# A minibinder against a Thiocapsa helix-turn-helix domain

An isoleucine flanked in sequence by two arginines marked the site, a hydrophobic side chain among charges on a helix of a helix-turn-helix domain protein from Thiocapsa. Nothing was tested at the bench: all structures and effects on binding were computed.

Target: MNRELSRSEQIGQRLTSTRIRNGWSIEELALHTNGTISKSRISNFEAGLRRPDIEIAEILATTFGDVSAAWLLKLEKSPDSSAQRPKDEPTKIAGQGSVRGFL

Starting binder, 85 residues: QPPFSEEAFTNAIFKPADAYREKHGLSKPSNSELADRAYPYLKRLAKEKGMSLVEVWHYLADPKNEKLVQDIFAKVYAEIEAARQ

Predicted starting complex, target first:
């Protein structure tokens, strides 16, 4: 039985695709968060049974290193058009015209 | 080379997996299990084609590669069903 994806399910699919892009199993992602987010919690987020709060999304974004928490929560339409959260990327407001740390 | 695309991943993995599942009357797995089971096949294909994983997603999203996609998900769903025994 197929149904329309909820916002939480959409966030979950985004999380799954981003994790696999990084080449990590769900257990490996949990380890990369230093155990801050357990494997079972990640599974629930990916299934859309739970929605990551802002703090969790920030931990995940920091762990991935190349996407923002806002993008993970579907508050932004592109990881490149928002303030990316790389370690050294300066905070920027509109007008730069560059993303992903290429300036 | 194509940028990361959530849409390409959906078109390469979630949509074809759903289509295969519906065609064969299979139970819907979690996103996590589906992705983890599919990942080794994607990684092998990336190595064989000299592609990044993102390039593989765009490659598999191309309708010309439908047979390859169906072959992958036949194996993925067989492994999922075996794990449920």
């Amino acid at each position: 039985m197929n149904r329309e994806l909820s916002r939480s399910e959409q966030i979950g699919q985004r999380l799954t695709s981003t994790r696999i892009r990084n080449g990590w199993s769900i257990e490996e992602l949990a380890l990369h968060t230093n155990g801050t987010i357990s494997k079972s919690r990640i599974s629930n987020f990916e299934a859309g049974l739970r929605r990551p709060d802002i703090e969790i999304a920030e931990i995940l974004a920091t762990t991935f290193g190349d996407v923002s928490a806002a993008w993970l929560l579907k508050l932004e339409k592109s990881p490149d058009s928002s303030a990316q959260r790389p370690k050294d990327e300066p905070t920027k407001i509109a007008g730069q015209g560059s993303v992903r740390g290429f300036l | 080379q194509p940028p990361f695309s959530e849409e390409a991943f959906t078109n390469a993995i979630f949509k074809p997996a759903d289509a295969y599942r519906e065609k064969h009357g299979l139970s819907k797995p979690s996103n996590s299990e589906l992705a983890d089971r599919a990942y080794p096949y994607l990684k092998r294909l990336a190595k064989e084609k000299g592609m990044s994983l993102v390039e593989v997603w765009h490659y598999l999203a191309d309708p010309k590669n439908e047979k390859l996609v169906q072959d992958i998900f036949a194996k993925v769903y067989a492994e999922i069903e075996a794990a449920r025994q």

That isoleucine, target Ile20, met binder Phe9 from helix 1, Ala35 and Tyr39 from helix 2, and Trp57 from helix 3. Each mutant was built on and compared with the reference, the best design up to that point, initially the starting binder.

## Glu6→Lys

With Glu6→Lys, the binder was predicted to bind the target far less tightly. Glu6, on binder helix 1, had packed against target Arg14 and formed a salt bridge with it. The mutant could not be placed reliably, probably because lysine replaced that attraction with repulsion between positive charges.

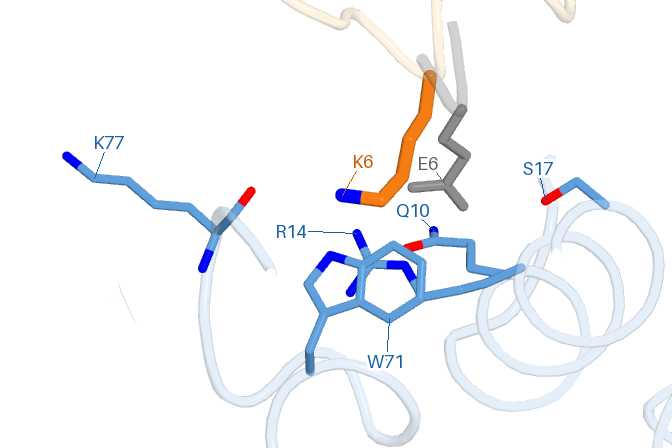
Glu6→Lys laid onto the reference pose, with the old side chain gray, the new one orange, and target residues including Gln10, Arg14 and Trp71 blue. In every panel, a dashed line is a polar contact in that particular model; the description keeps to bonds found in a majority of the models.

## Phe14→Leu

Once Phe14→Leu was introduced, the modelled interaction weakened sharply. Binder Phe14, also on helix 1, had rested on target Gln13 and Thr16, and with leucine no dependable binding mode emerged. Hydrophobicity alone was apparently insufficient; a branched side chain may not cover this patch as a flat ring does.

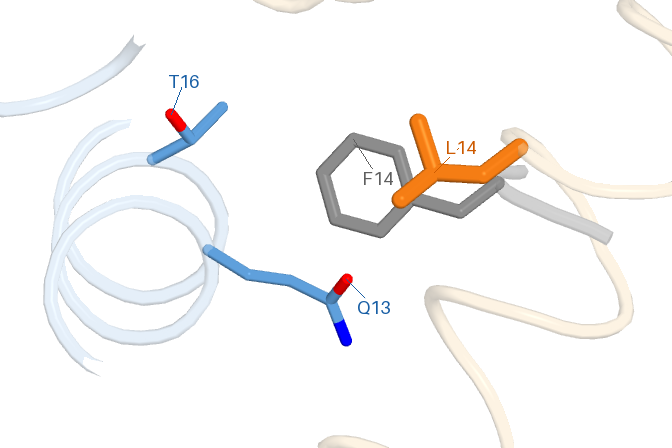
Phe14→Leu with target Gln13 and Thr16.

## Phe9→Gly

In silico, Phe9→Gly greatly lowered affinity for the target. The binder's ring had lain against target Ser17 and Ile20, and without it the complex was poorly defined. Glycine offers nothing to bury against isoleucine and also favors helices poorly, so lost packing and a looser helix 1 could both have contributed.

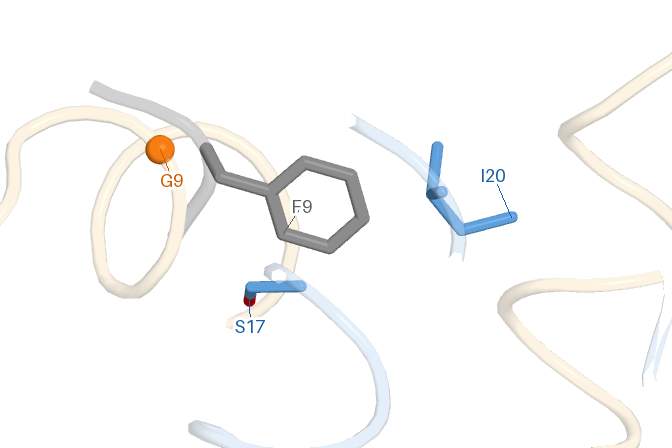
Phe9→Gly with target Ser17 and Ile20.

## Phe14→Gln

Phe14→Gln brought a steep fall in predicted affinity, and the binder's position became uncertain. Although target Gln13 and Thr16 are polar, a flexible amide did not stand in for the ring. Binder Phe14 was presumably using their carbon atoms as a packing surface.

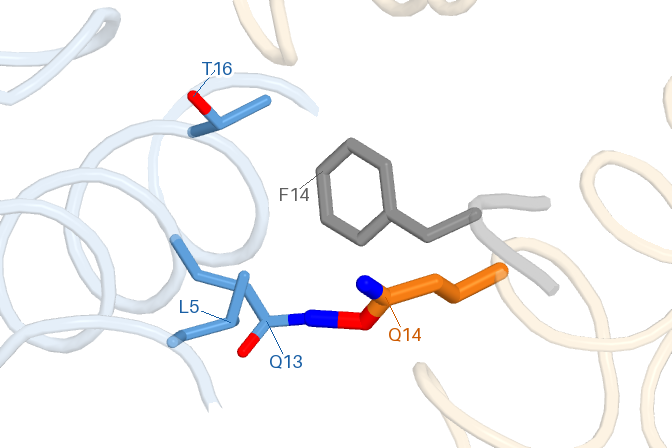
Phe14→Gln with target Leu5, Gln13 and Thr16.

## Phe14→Leu/Trp57→Phe

With Phe14→Leu/Trp57→Phe, the binder appeared in the model to bind much less tightly. The pair altered the ring on target Gln13 and Thr16 and shrank the helix 3 indole on target Ile20 and Arg21, leaving no credible complex. Phe14→Leu had done as much alone, so this said little about position 57.

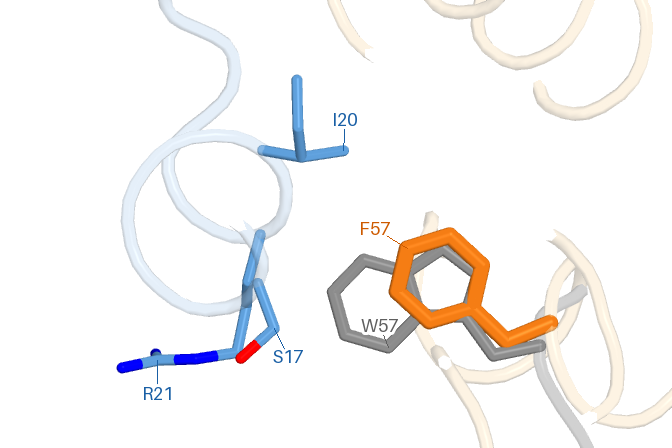
Trp57→Phe with target Ser17, Ile20 and Arg21.

## Phe9→Met/Leu53→Tyr

Once Phe9→Met/Leu53→Tyr was introduced, the computed interaction weakened greatly, and no arrangement could be trusted. Methionine replaced the rigid ring on target Ser17 and Ile20 with a flexible chain. Tyrosine added bulk on helix 3, where Leu53 had only grazed target Ile20 and Arg21. Either poorer packing or crowding could have been responsible.

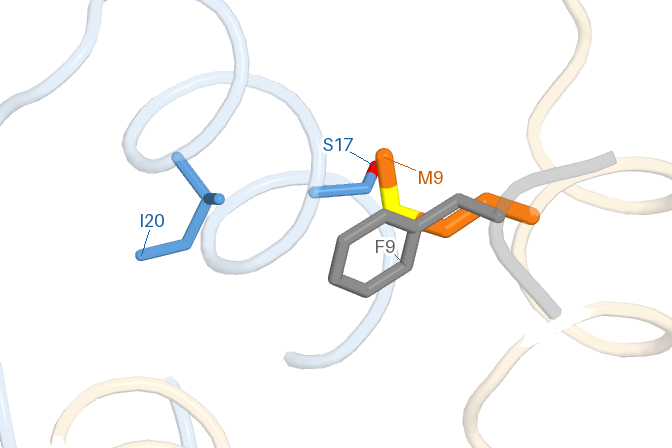
Phe9→Met laid onto the reference pose, with target Ser17 and Ile20.

## Glu22→Lys

In silico, Glu22→Lys left affinity essentially unaltered. Neither side chain at this helix 1 position kept a lasting contact with the target, which probably explains why this charge reversal was tolerated when the one at Glu6 was not. The starting binder remained the reference.

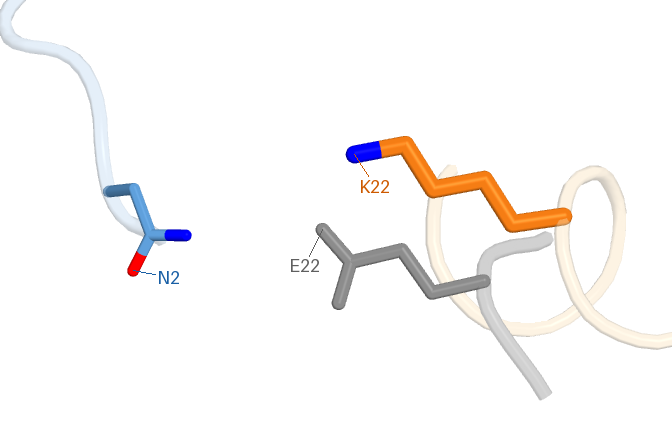
Glu22→Lys with target Asn2.

## Phe4→Ala

Phe4→Ala raised predicted affinity by a large margin. Near the start of binder helix 1, Phe4 had packed on target Arg21 and Trp71, whereas alanine made no persistent contact. The binder shifted, and its Pro3 came to rest on target Pro79. The ring may have been propping the binder in a less favorable position, though the contacts alone hardly explained so large a gain. This mutant became the reference.

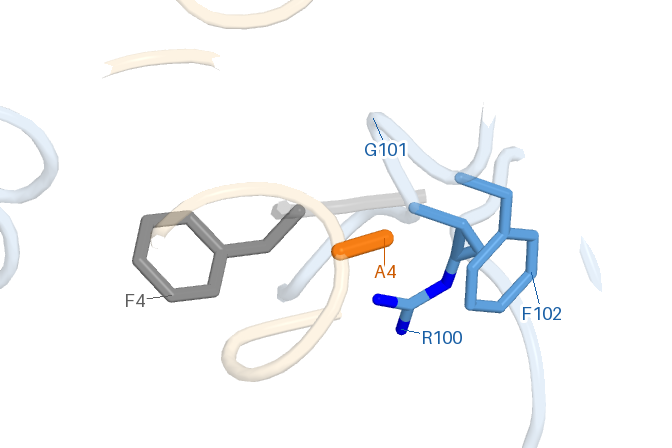
Phe4→Ala, with the old binder laid onto the new pose and target Arg100, Gly101 and Phe102 drawn.

## Phe14→Tyr

With Phe14→Tyr, the binder was expected to bind far less tightly. Tyrosine still packed on target Gln13 and added a hydrogen bond to its backbone, but gave up Thr16. As the binder moved, its Ser32 gained packing on target Glu46, while Phe9 left target Thr16 and Asp36 lost both target Ser25 and a hydrogen bond to the Ile26 backbone.

Accommodating the hydroxyl seemed to cost more elsewhere than it returned. Taken with leucine and glutamine, this suggested a patch suited specifically to a plain aromatic ring.

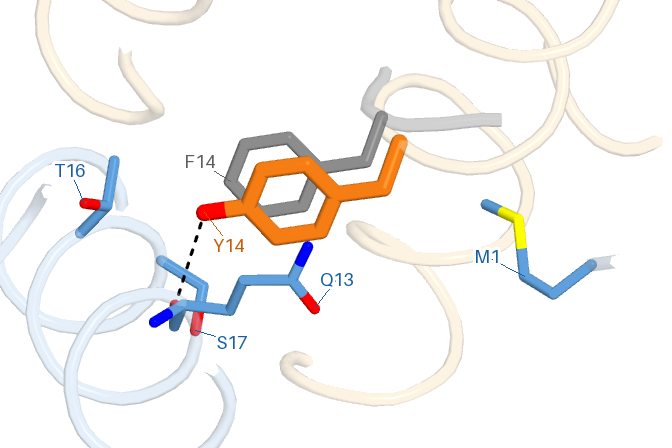
Phe14→Tyr with target Met1, Gln13, Thr16 and Ser17.

## Ala35→Gly

Once Ala35→Gly was introduced, the predicted interaction strengthened. The alanine methyl on binder helix 2 had packed against target Ile20, which glycine only brushed. The binder resettled, bringing Leu53 onto target Arg21. Removing the methyl perhaps let the surrounding side chains seat better, outweighing glycine's usual cost in a helix. Gly35 joined Ala4 in the reference.

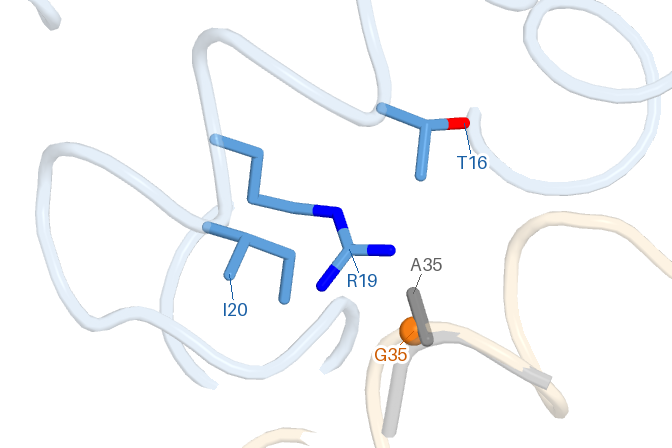
Ala35→Gly with target Thr16, Arg19 and Ile20.

## Thr10→Val/Tyr39→Arg

In silico, Thr10→Val/Tyr39→Arg lowered affinity severely. On helix 1, valine packed against target Gln13, which threonine had scarcely reached. On helix 2, arginine kept tyrosine's contacts with target Ile20 and Gly23, extended to Trp24 and Ser25, hydrogen-bonded to the Gly23 backbone and formed a salt bridge with Glu28.

The binder also shifted: Phe9 exchanged target Thr16 for Arg21, and Ser32 lost its packing on target Ile26 and Ser43. Those losses may have outweighed the local gains, but neither substitution could be singled out.

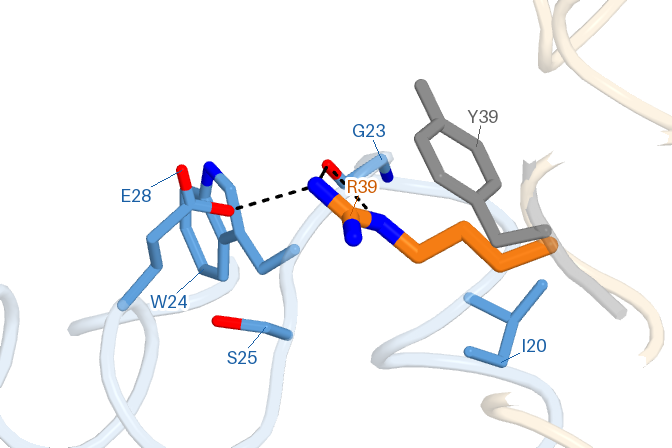
Tyr39→Arg with target Ile20, Gly23, Trp24, Ser25 and Glu28.

## Trp57→Phe

Trp57→Phe by itself lowered predicted affinity. The smaller ring still packed on target Ile20 and Arg21, but binder Leu53 lost target Arg21 and Ser32 lost target Ile26. Binder Asp36 gained packing on Ile26, and Tyr39 a hydrogen bond to the target's Gly23 backbone. The broader indole probably covered the isoleucine and the arginine's aliphatic stem more fully.

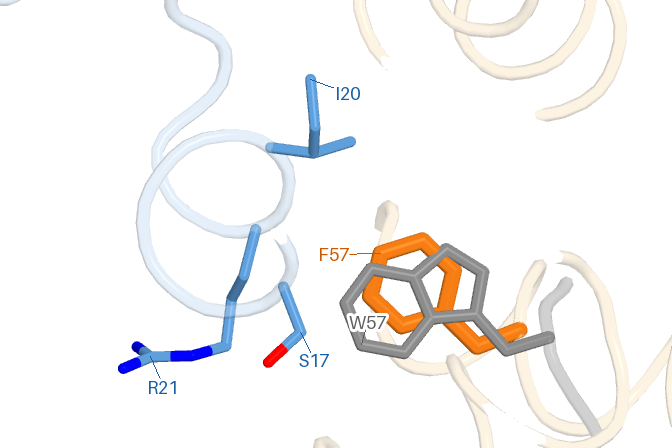
Trp57→Phe with target Ser17, Ile20 and Arg21.

## Phe9→Val/Leu42→Ala

With Phe9→Val/Leu42→Ala, modelled binding was much weaker and the docking unreliable. In the reference, Phe9 spanned target Thr16, Ser17 and Ile20, while Leu42 on helix 2 only skimmed Ile20. Valine's short reach was a likely cause, consistent with the other replacements of Phe9, but trimming Leu42 could also have loosened the binder's own packing.

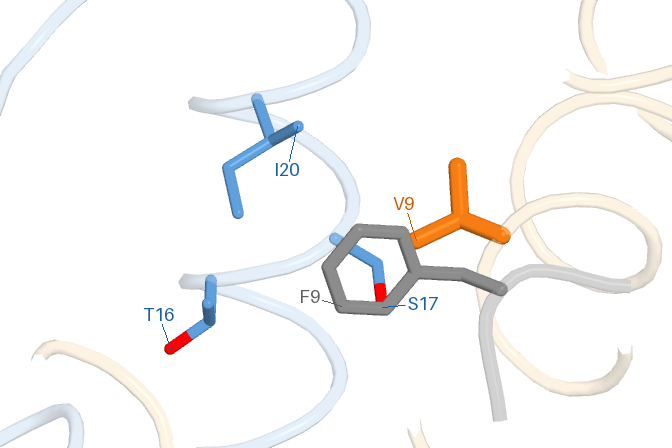
Phe9→Val with target Thr16, Ser17 and Ile20.

## Arg21→Leu/Val54→Trp

Once Arg21→Leu/Val54→Trp was introduced, the computed interaction weakened drastically, with no well-defined complex. The binder's own Arg21, on helix 1, had made no regular target contact, whereas Val54 on helix 3 had packed against the target's Arg21. An indole may have been too large for valine's place, although an effect of leucine on the binder's fold could not be excluded.

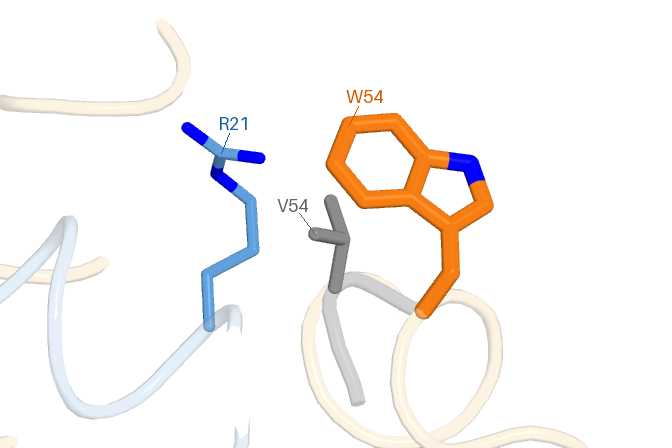
Val54→Trp laid onto the reference pose, with target Arg21.

## Phe14→Tyr/Ser32→Asn

In silico, Phe14→Tyr/Ser32→Asn reduced affinity heavily, and the binder found no convincing position. Besides altering the ring on target Gln13 and Thr16, the pair enlarged a helix 2 serine that had packed on target Ile26 and Ser43 and hydrogen-bonded to Glu46. Asparagine might have crowded that spot, but Phe14→Tyr had already been costly alone.

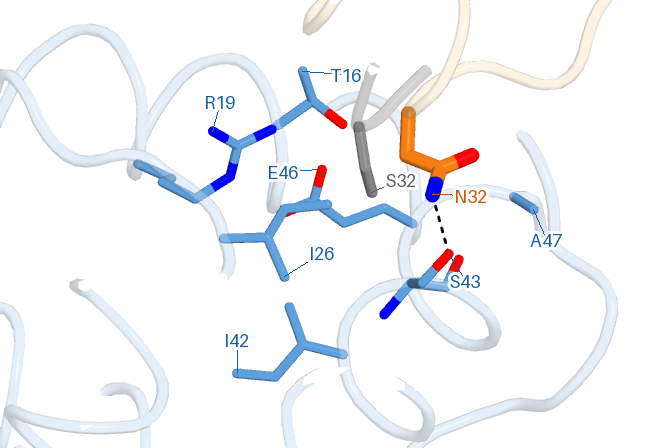
Ser32→Asn with target residues including Ile26, Ser43 and Glu46.

## Tyr39→Arg/Lys43→Leu

Tyr39→Arg/Lys43→Leu raised predicted affinity. Binder Arg39 again went beyond tyrosine's footprint on target Ile20 and Gly23, reaching Trp24 and Ser25, hydrogen-bonding to the Gly23 backbone and pairing with Glu28. Leu43, a turn further along helix 2, lightly touched target Gly23, where lysine had made no sustained contact. With the accompanying shift, binder Asp36 gained packing on target Ile26 and Leu53 lost target Arg21.

Arginine's length and charge suit a loop with an accessible backbone carbonyl and a nearby glutamate. Yet it had made the same contacts alongside Val10, with the opposite outcome. Val10 may have been harmful, Leu43 helpful, or both; arginine was never tried alone. Both substitutions were kept.

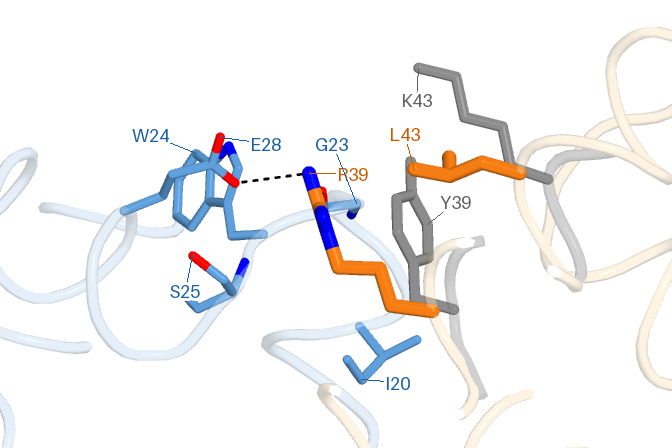
Tyr39→Arg/Lys43→Leu with target Ile20, Gly23, Trp24, Ser25 and Glu28.

## The resulting binder

The best design carried Phe4→Ala/Ala35→Gly/Tyr39→Arg/Lys43→Leu. It was predicted to bind far better than the starting binder, with a confidently modelled interface in which binder Pro2 lay against target Val67, Trp71 and Pro79.

Final sequence: QPPASEEAFTNAIFKPADAYREKHGLSKPSNSELGDRARPYLLRLAKEKGMSLVEVWHYLADPKNEKLVQDIFAKVYAEIEAARQ

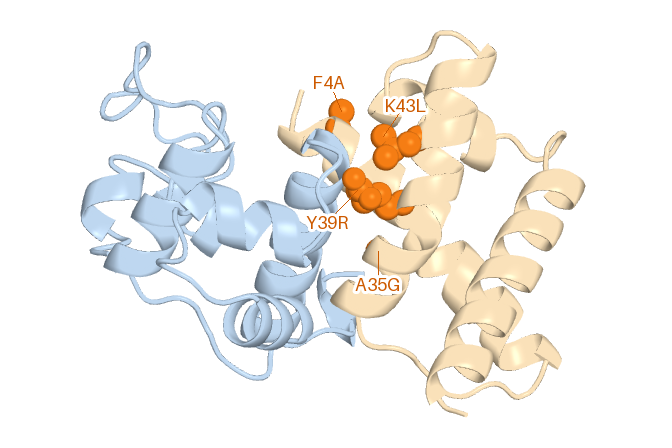
The whole final complex, with the target pale blue, the binder pale orange and side chains that differ from the start as orange spheres.

## What this target wants

The predictions favored broad aromatic side chains along the target helix bearing Ile20: binder Phe9 over Thr16, Ser17 and Ile20, Phe14 over Gln13 and Thr16, and Trp57 over Ile20 and Arg21. Phenylalanine was preferred to every alternative tried at position 14, and tryptophan to phenylalanine at 57.

Around these, the favored design matched the target's charges, with binder Glu6 against Arg14, Asp36 against Arg19, and Arg39, accompanied by Leu43, against Glu28. Binder Asn31 and Ser32 hydrogen-bonded to the backbone and side chain of target Glu46, and the compact Val54 lay against target Arg21. Of these positions, only 6 was tested by a single substitution.

The predictions also favored making room, with alanine at binder position 4 and glycine at 35. They argued against a positive charge facing target Arg14, against shrinking the rings at 9, 14 and 57, and against adding a hydroxyl at 14, where a new hydrogen bond came with lost contacts elsewhere.